Varying a minibinder against ribosomal protein bL9

Let us begin with a tyrosine, the only aromatic residue in a site crowded with charges. It lay on a strand beside an acidic stretch of helix in our target, the large ribosomal subunit protein bL9 from Eubacteriales.

This was the target: MKVILLMDVKGSGKKDEIISVSDGYARNFLFPKKMAVEATPGAMKEIQKKRAAEDAREAERVAAAEEKARQLKDKVINIAVKCGSQGRLYGSITNAEVADQLKKQHGVEVDKRKVELSEPIRTVGDVKATVRLYTGISTTMTVHVEPLAK

And this was the starting minibinder, 91 residues long: PSRLERRYNRAVERFLERHPEEREDWGAFRRVARVRVRRFYAGRGRLSDAQVDELAYEAILKVLERYADVFADDDNLLDRLMDKVAEEIAA

Every structure and binding outcome here was computed, not measured. Each mutant was made from the best design so far, which I will call the template, and was compared with it. Substitutions were always in the binder.

Mutant 1 changed Arg36 to Pro in helix 2, and Arg80 to Val and Asp83 to Pro in helix 4. On the target, Gly136 had made a backbone hydrogen bond with Arg36 and grazed Asp83, while Glu116 had formed a salt bridge with Arg80. Once these substitutions were introduced, the predicted interaction weakened greatly. No reliable pose emerged. Prolines probably disrupted both helices, although the three effects could not be separated.

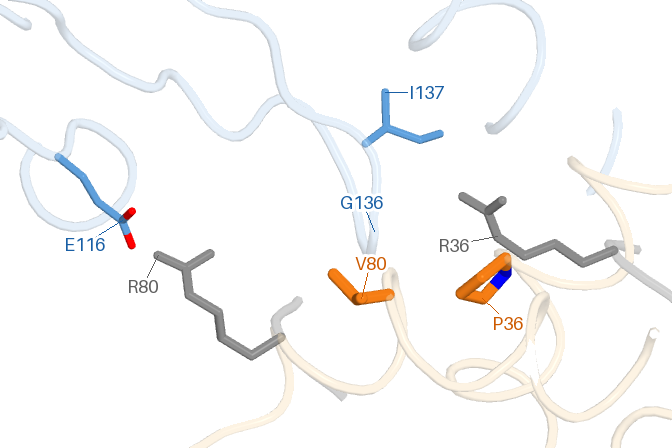
Arg36 to Pro and Arg80 to Val, overlaid on the template's pose, with old side chains gray, new ones orange, and target Glu116, Gly136 and Ile137 blue. Throughout, dashed lines are the polar contacts of just the one model drawn; the text follows the consensus of the predictions, so the two can differ.

Mutant 2 changed Arg31 to Tyr in helix 2. The arginine had rested against target Glu54 and Glu58, forming a salt bridge with the latter. The modeling suggested that this substitution loosened binding relative to the template. The binder could not be placed with confidence, but a neutral ring presumably suited those glutamates less than a flexible, positive side chain.

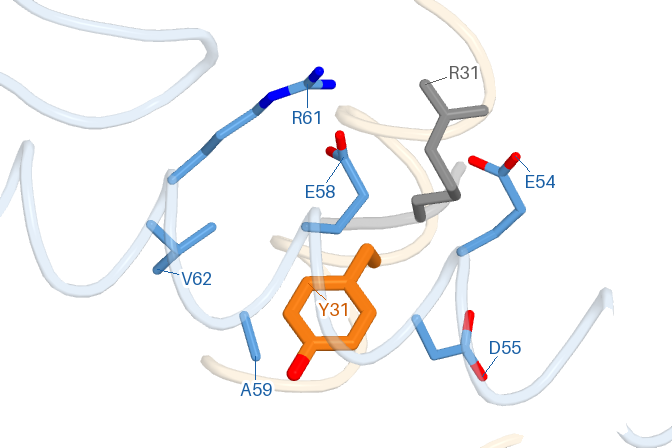
Arg31 to Tyr, with target Glu54, Glu58 and Arg61.

Mutant 3 changed Val35 to Lys, where helix 2 had nestled against target Glu58, Ala59 and Val62. The substitution sharply weakened predicted binding, and the pose became uncertain. Despite the acids nearby, a long, charged side chain probably fitted poorly where the two helices met so closely.

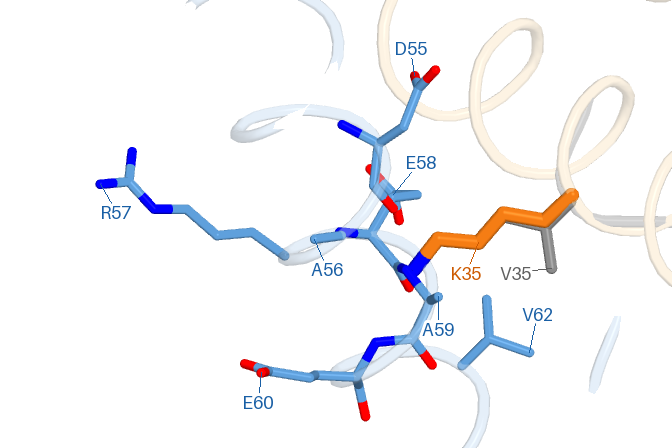
Val35 to Lys, overlaid on the template's pose, with target Glu58, Ala59 and Val62.

Mutant 4 combined Arg36 to Met, Asp79 to Trp and Asp83 to Asn. Arg36 and Asp79 had hydrogen-bonded to the backbone of target Gly136, which Asp83 only brushed. Asp79, in helix 4, had also packed and paired with target Arg132. With these substitutions in place, the predicted interaction persisted about unaltered, and the template stayed. Met36 found no lasting partner and Asn83 remained marginal, but Trp79 lay across target Thr130, Arg132, Gly136 and Ser138. That broad packing may have offset the lost polar bonds.

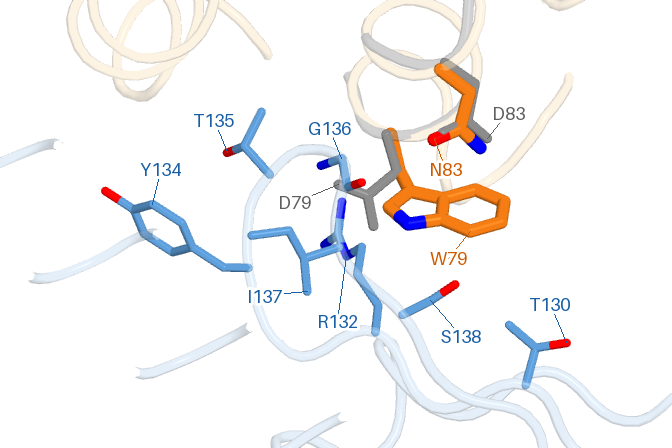
Asp79 to Trp and Asp83 to Asn, with target Thr130, Arg132, Gly136 and Ser138.

Mutant 5 changed Val32 to Arg in helix 2, where the valine had leaned on target Glu58 and Val62. The calculation suggested much looser binding than the template's, and offered no trustworthy pose. My inference is that arginine's bulk and charge were too much for a snug, partly nonpolar contact.

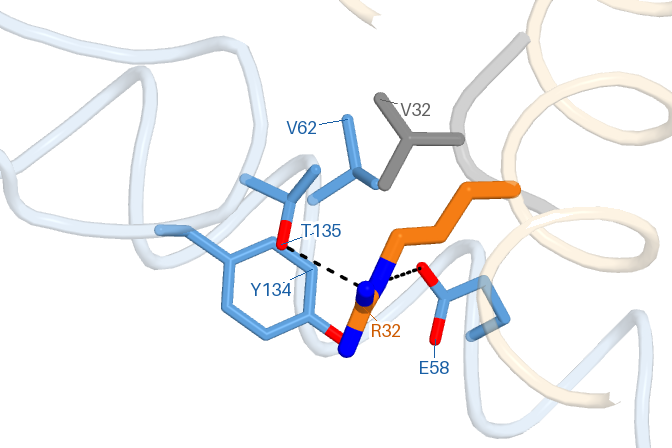
Val32 to Arg, with target Glu58, Val62 and Tyr134.

Mutant 6 changed Asn9 to Phe in helix 1, where the asparagine had scarcely reached target Lys14. The substitution strengthened predicted binding, and this mutant became the template. Phe9 packed against target Glu17. Elsewhere, binder Asn76 gained a hydrogen bond to target Lys114, while binder Arg23 approached the similarly charged target Lys14. The larger side chain may have helped by spanning a gap.

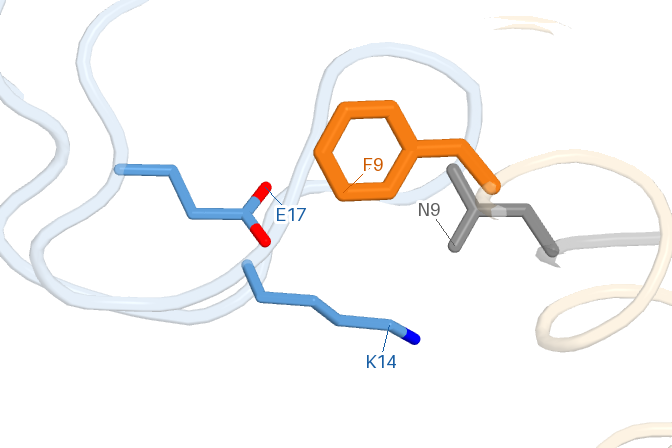
Asn9 to Phe, with target Lys14 and Glu17.

Mutant 7 changed Ala28 to Arg in helix 2. The alanine had made only glancing contact with target Glu58 and Tyr134, our opening tyrosine. Once arginine was introduced, the computed interaction strengthened, and the substitution was carried forward. Arg28 lay against that tyrosine and hydrogen-bonded to target Thr135, which binder Val32 now touched too. Arginine apparently supplied both the length to cover the ring and a polar tip to bond beside it.

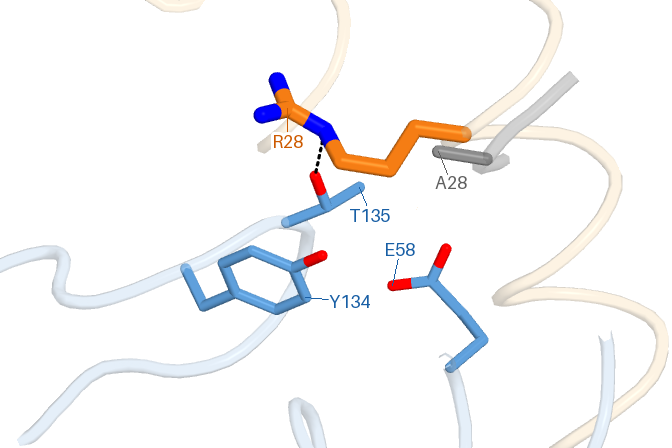
Ala28 to Arg, with target Glu58, Tyr134 and Thr135.

Mutant 8 changed Arg38 to Phe in helix 2, where the arginine had formed a salt bridge with target Asp55. The modeled complex suggested essentially no change in binding, so the template was retained. Phe38 rested on the same aspartate, and binder Asp49 paired with target Arg51 while nearing the negative charge of target Asp55. These gains and losses may have roughly canceled.

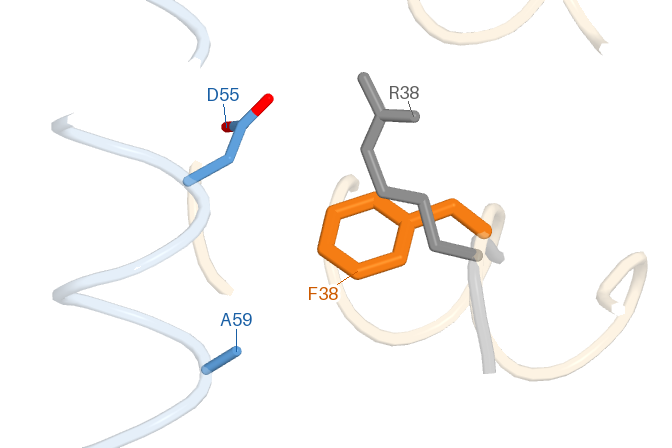
Arg38 to Phe, with target Asp55 and Ala59.

Mutant 9 changed Phe9 to Arg, replacing the ring that had lain against target Glu17. The substitution left predicted binding about unchanged and was not adopted. Arg9 formed a salt bridge with that glutamate and a hydrogen bond to the backbone of target Ser12, though binder Glu5 also drew near the glutamate. Polar bonds seemingly served about as well as packing here.

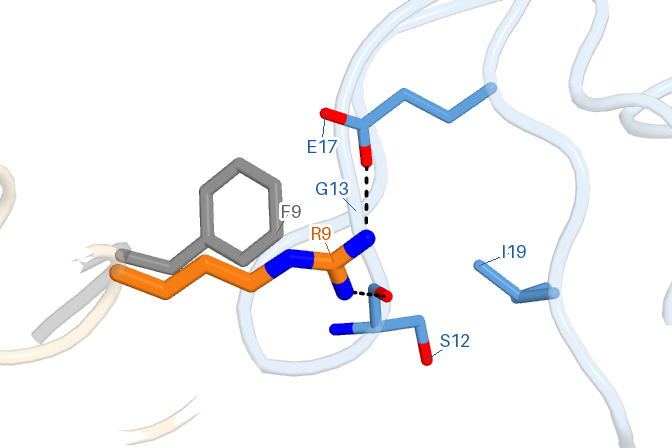
Phe9 to Arg, with target Ser12 and Glu17.

Mutant 10 combined Phe9 to Asn with Arg30 to Glu and Arg36 to Trp in helix 2. Phe9 had touched target Glu17, Arg30 had lacked a steady partner, and Arg36 had bonded to the backbone of target Gly136. Once all three were introduced, the predicted interaction strengthened, giving a new template. Neither Asn9 nor Glu30 held a contact, whereas Trp36 settled against target Ile137. That hydrophobic packing was a plausible source of the gain, but no mutant tested it alone.

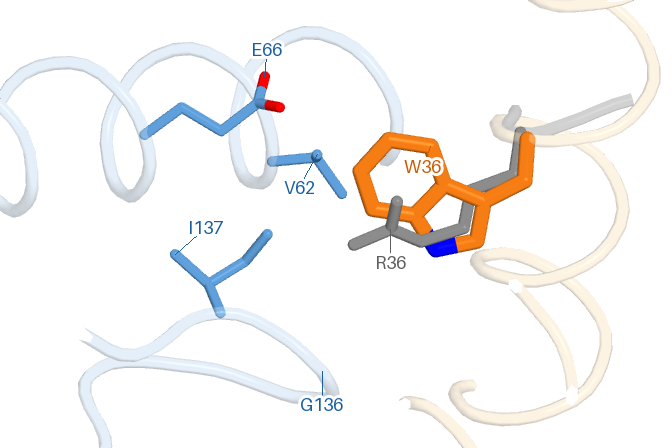
Arg36 to Trp, with target Val62, Gly136 and Ile137.

Mutant 11 combined Arg31 to His, Val32 to Lys and, in helix 3, Asp49 to Glu. Arg31 had engaged target Glu54 and Glu58, Val32 had sat against target Glu58, Val62 and Thr135, and Asp49 had skimmed target Arg51. The modeling suggested far looser binding than the template's, with no dependable pose. The earlier single substitutions made positions 31 and 32 the likely causes, although their shares were unknown.

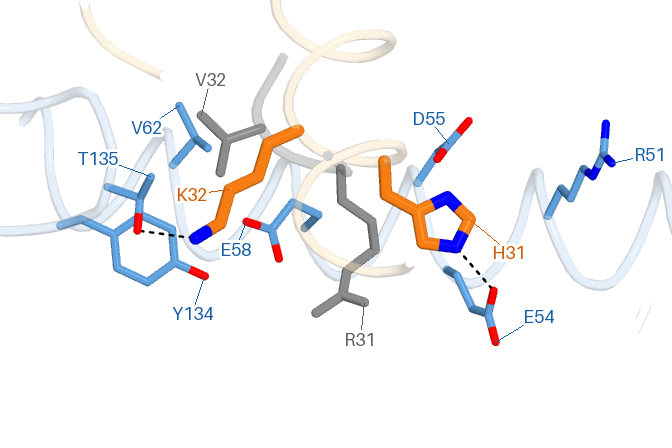
Arg31 to His and Val32 to Lys, with target Glu54, Glu58, Val62 and Thr135.

Mutant 12 combined Arg39 to Gly in helix 2 with Asp79 to Glu and Arg80 to Leu. Arg39 had formed a salt bridge with target Glu66. Asp79 had paired with target Lys114 and contacted target Arg132 and Gly136, while Arg80 had sat near that same arginine. These substitutions greatly weakened predicted binding. Gly39 made no lasting contact, and Leu80 hardly any. Glu79 kept target Arg132 and Gly136 and reached Thr135, but lacked the salt bridge. Binder Trp36 slipped from target Ile137 to Gly136, and binder Asp75 and Asn76 lost target Arg113 and Lys114, respectively. Lost charge pairs and a flexible glycine may together have unsettled the interface.

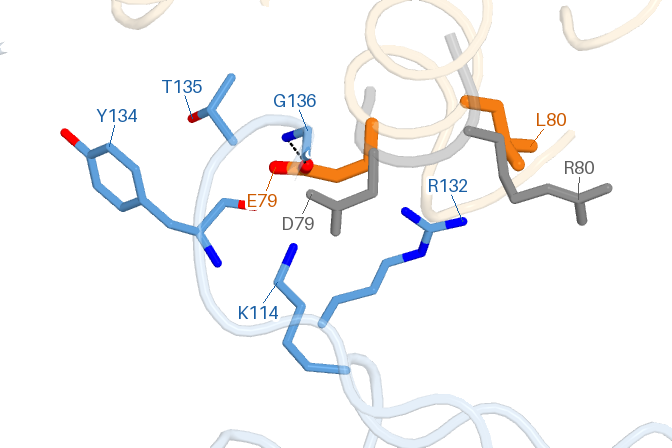
Asp79 to Glu and Arg80 to Leu, with target Lys114, Arg132 and Gly136.

Mutant 13 changed Asp74 to Lys and Asp75 to Trp in a loop, and Met82 to Tyr in helix 4. Asp74 had sat near target Glu116, Asp75 against target Arg113, and Met82 against target Thr135 and Gly136. Once these substitutions were made, the computed interaction weakened. Lys74 found no stable partner, while both aromatics kept their predecessors' contacts. However, binder Val35, Trp36 and Asp79 lost their links to target Val62, Ile137 and Gly136, respectively. Perhaps the added bulk nudged the binder out of position.

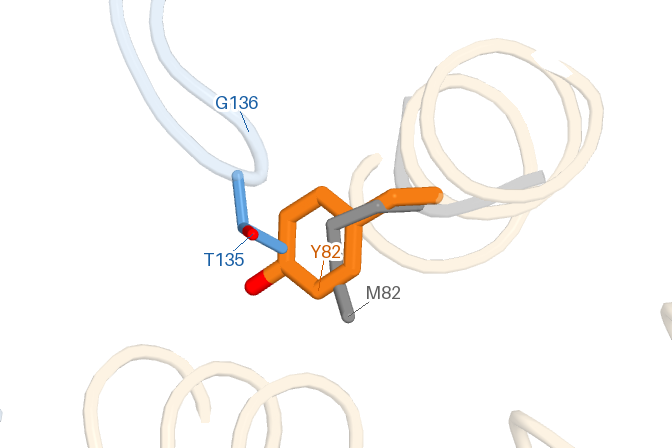
Met82 to Tyr, with target Thr135 and Gly136.

Mutant 14 combined Arg28 to Asp, Val35 to Ala and Arg39 to Met. Arg28 had held target Tyr134 and Thr135, Val35 had met target Glu58, Ala59 and Val62, and Arg39 had paired with target Glu66. The calculation suggested that binding loosened greatly, and it could not settle on a pose. Helix 2 probably suffered from having less packing surface and less positive charge facing an acidic helix, though no single substitution could be blamed.

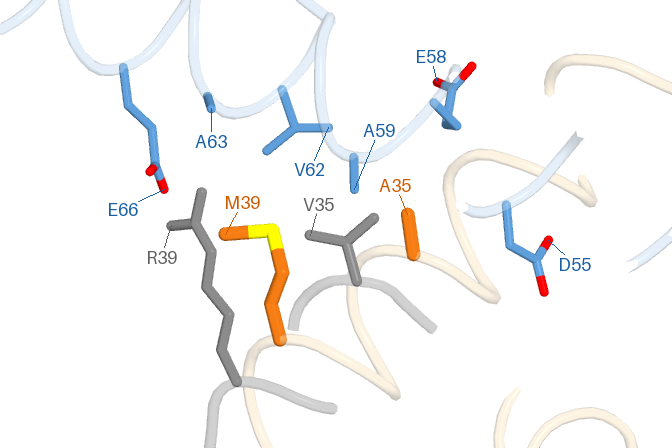
Val35 to Ala and Arg39 to Met, with target Ala59, Val62 and Glu66.

Mutant 15 changed Arg28 to Asn, replacing the side chain that had covered target Tyr134 and bonded to Thr135. The substitution weakened predicted binding, and the template stood. Asn28 merely brushed target Glu58. Like alanine, it was probably too short to do what arginine did.

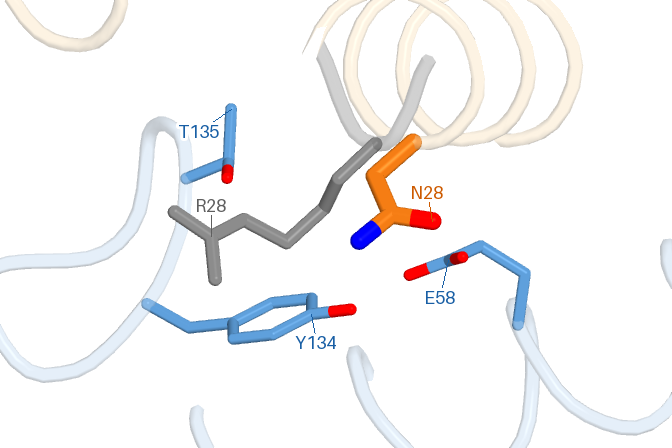
Arg28 to Asn, with target Glu58, Tyr134 and Thr135.

The best design overall was therefore mutant 10, predicted to bind far better than the start and modeled with a confident interface. It carried Ala28 to Arg, Arg30 to Glu and Arg36 to Trp, with position 9 back at Asn.

This was its sequence: PSRLERRYNRAVERFLERHPEEREDWGRFERVARVWVRRFYAGRGRLSDAQVDELAYEAILKVLERYADVFADDDNLLDRLMDKVAEEIAA

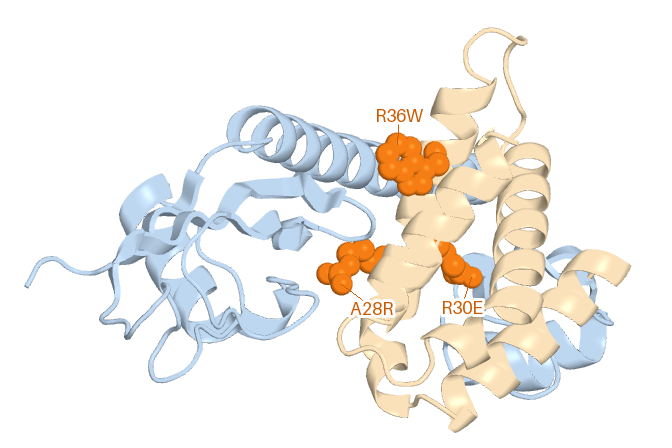
The whole final complex, with the target pale blue, the binder pale orange and side chains that differ from the start as orange spheres.

So what did this target want? The predictions favored a binder whose helix 2 set compact valines at 32 and 35 against target Val62, flanked by arginines at 31 and probably 39 for target Glu58 and Glu66. They favored a long arginine at 28 to reach target Tyr134 and Thr135 and, less certainly, a tryptophan at 36 against target Ile137. In helix 4, the preferred design kept Asp79 by target Lys114 and Arg132, and Met82 on the target's loop, although these were varied only in combination. Binder positions 9 and 38 accepted either arginine or phenylalanine. The predictions argued against long, charged side chains at 32 or 35, short ones at 28, giving up Arg31 and, most likely, prolines within the contacting helices.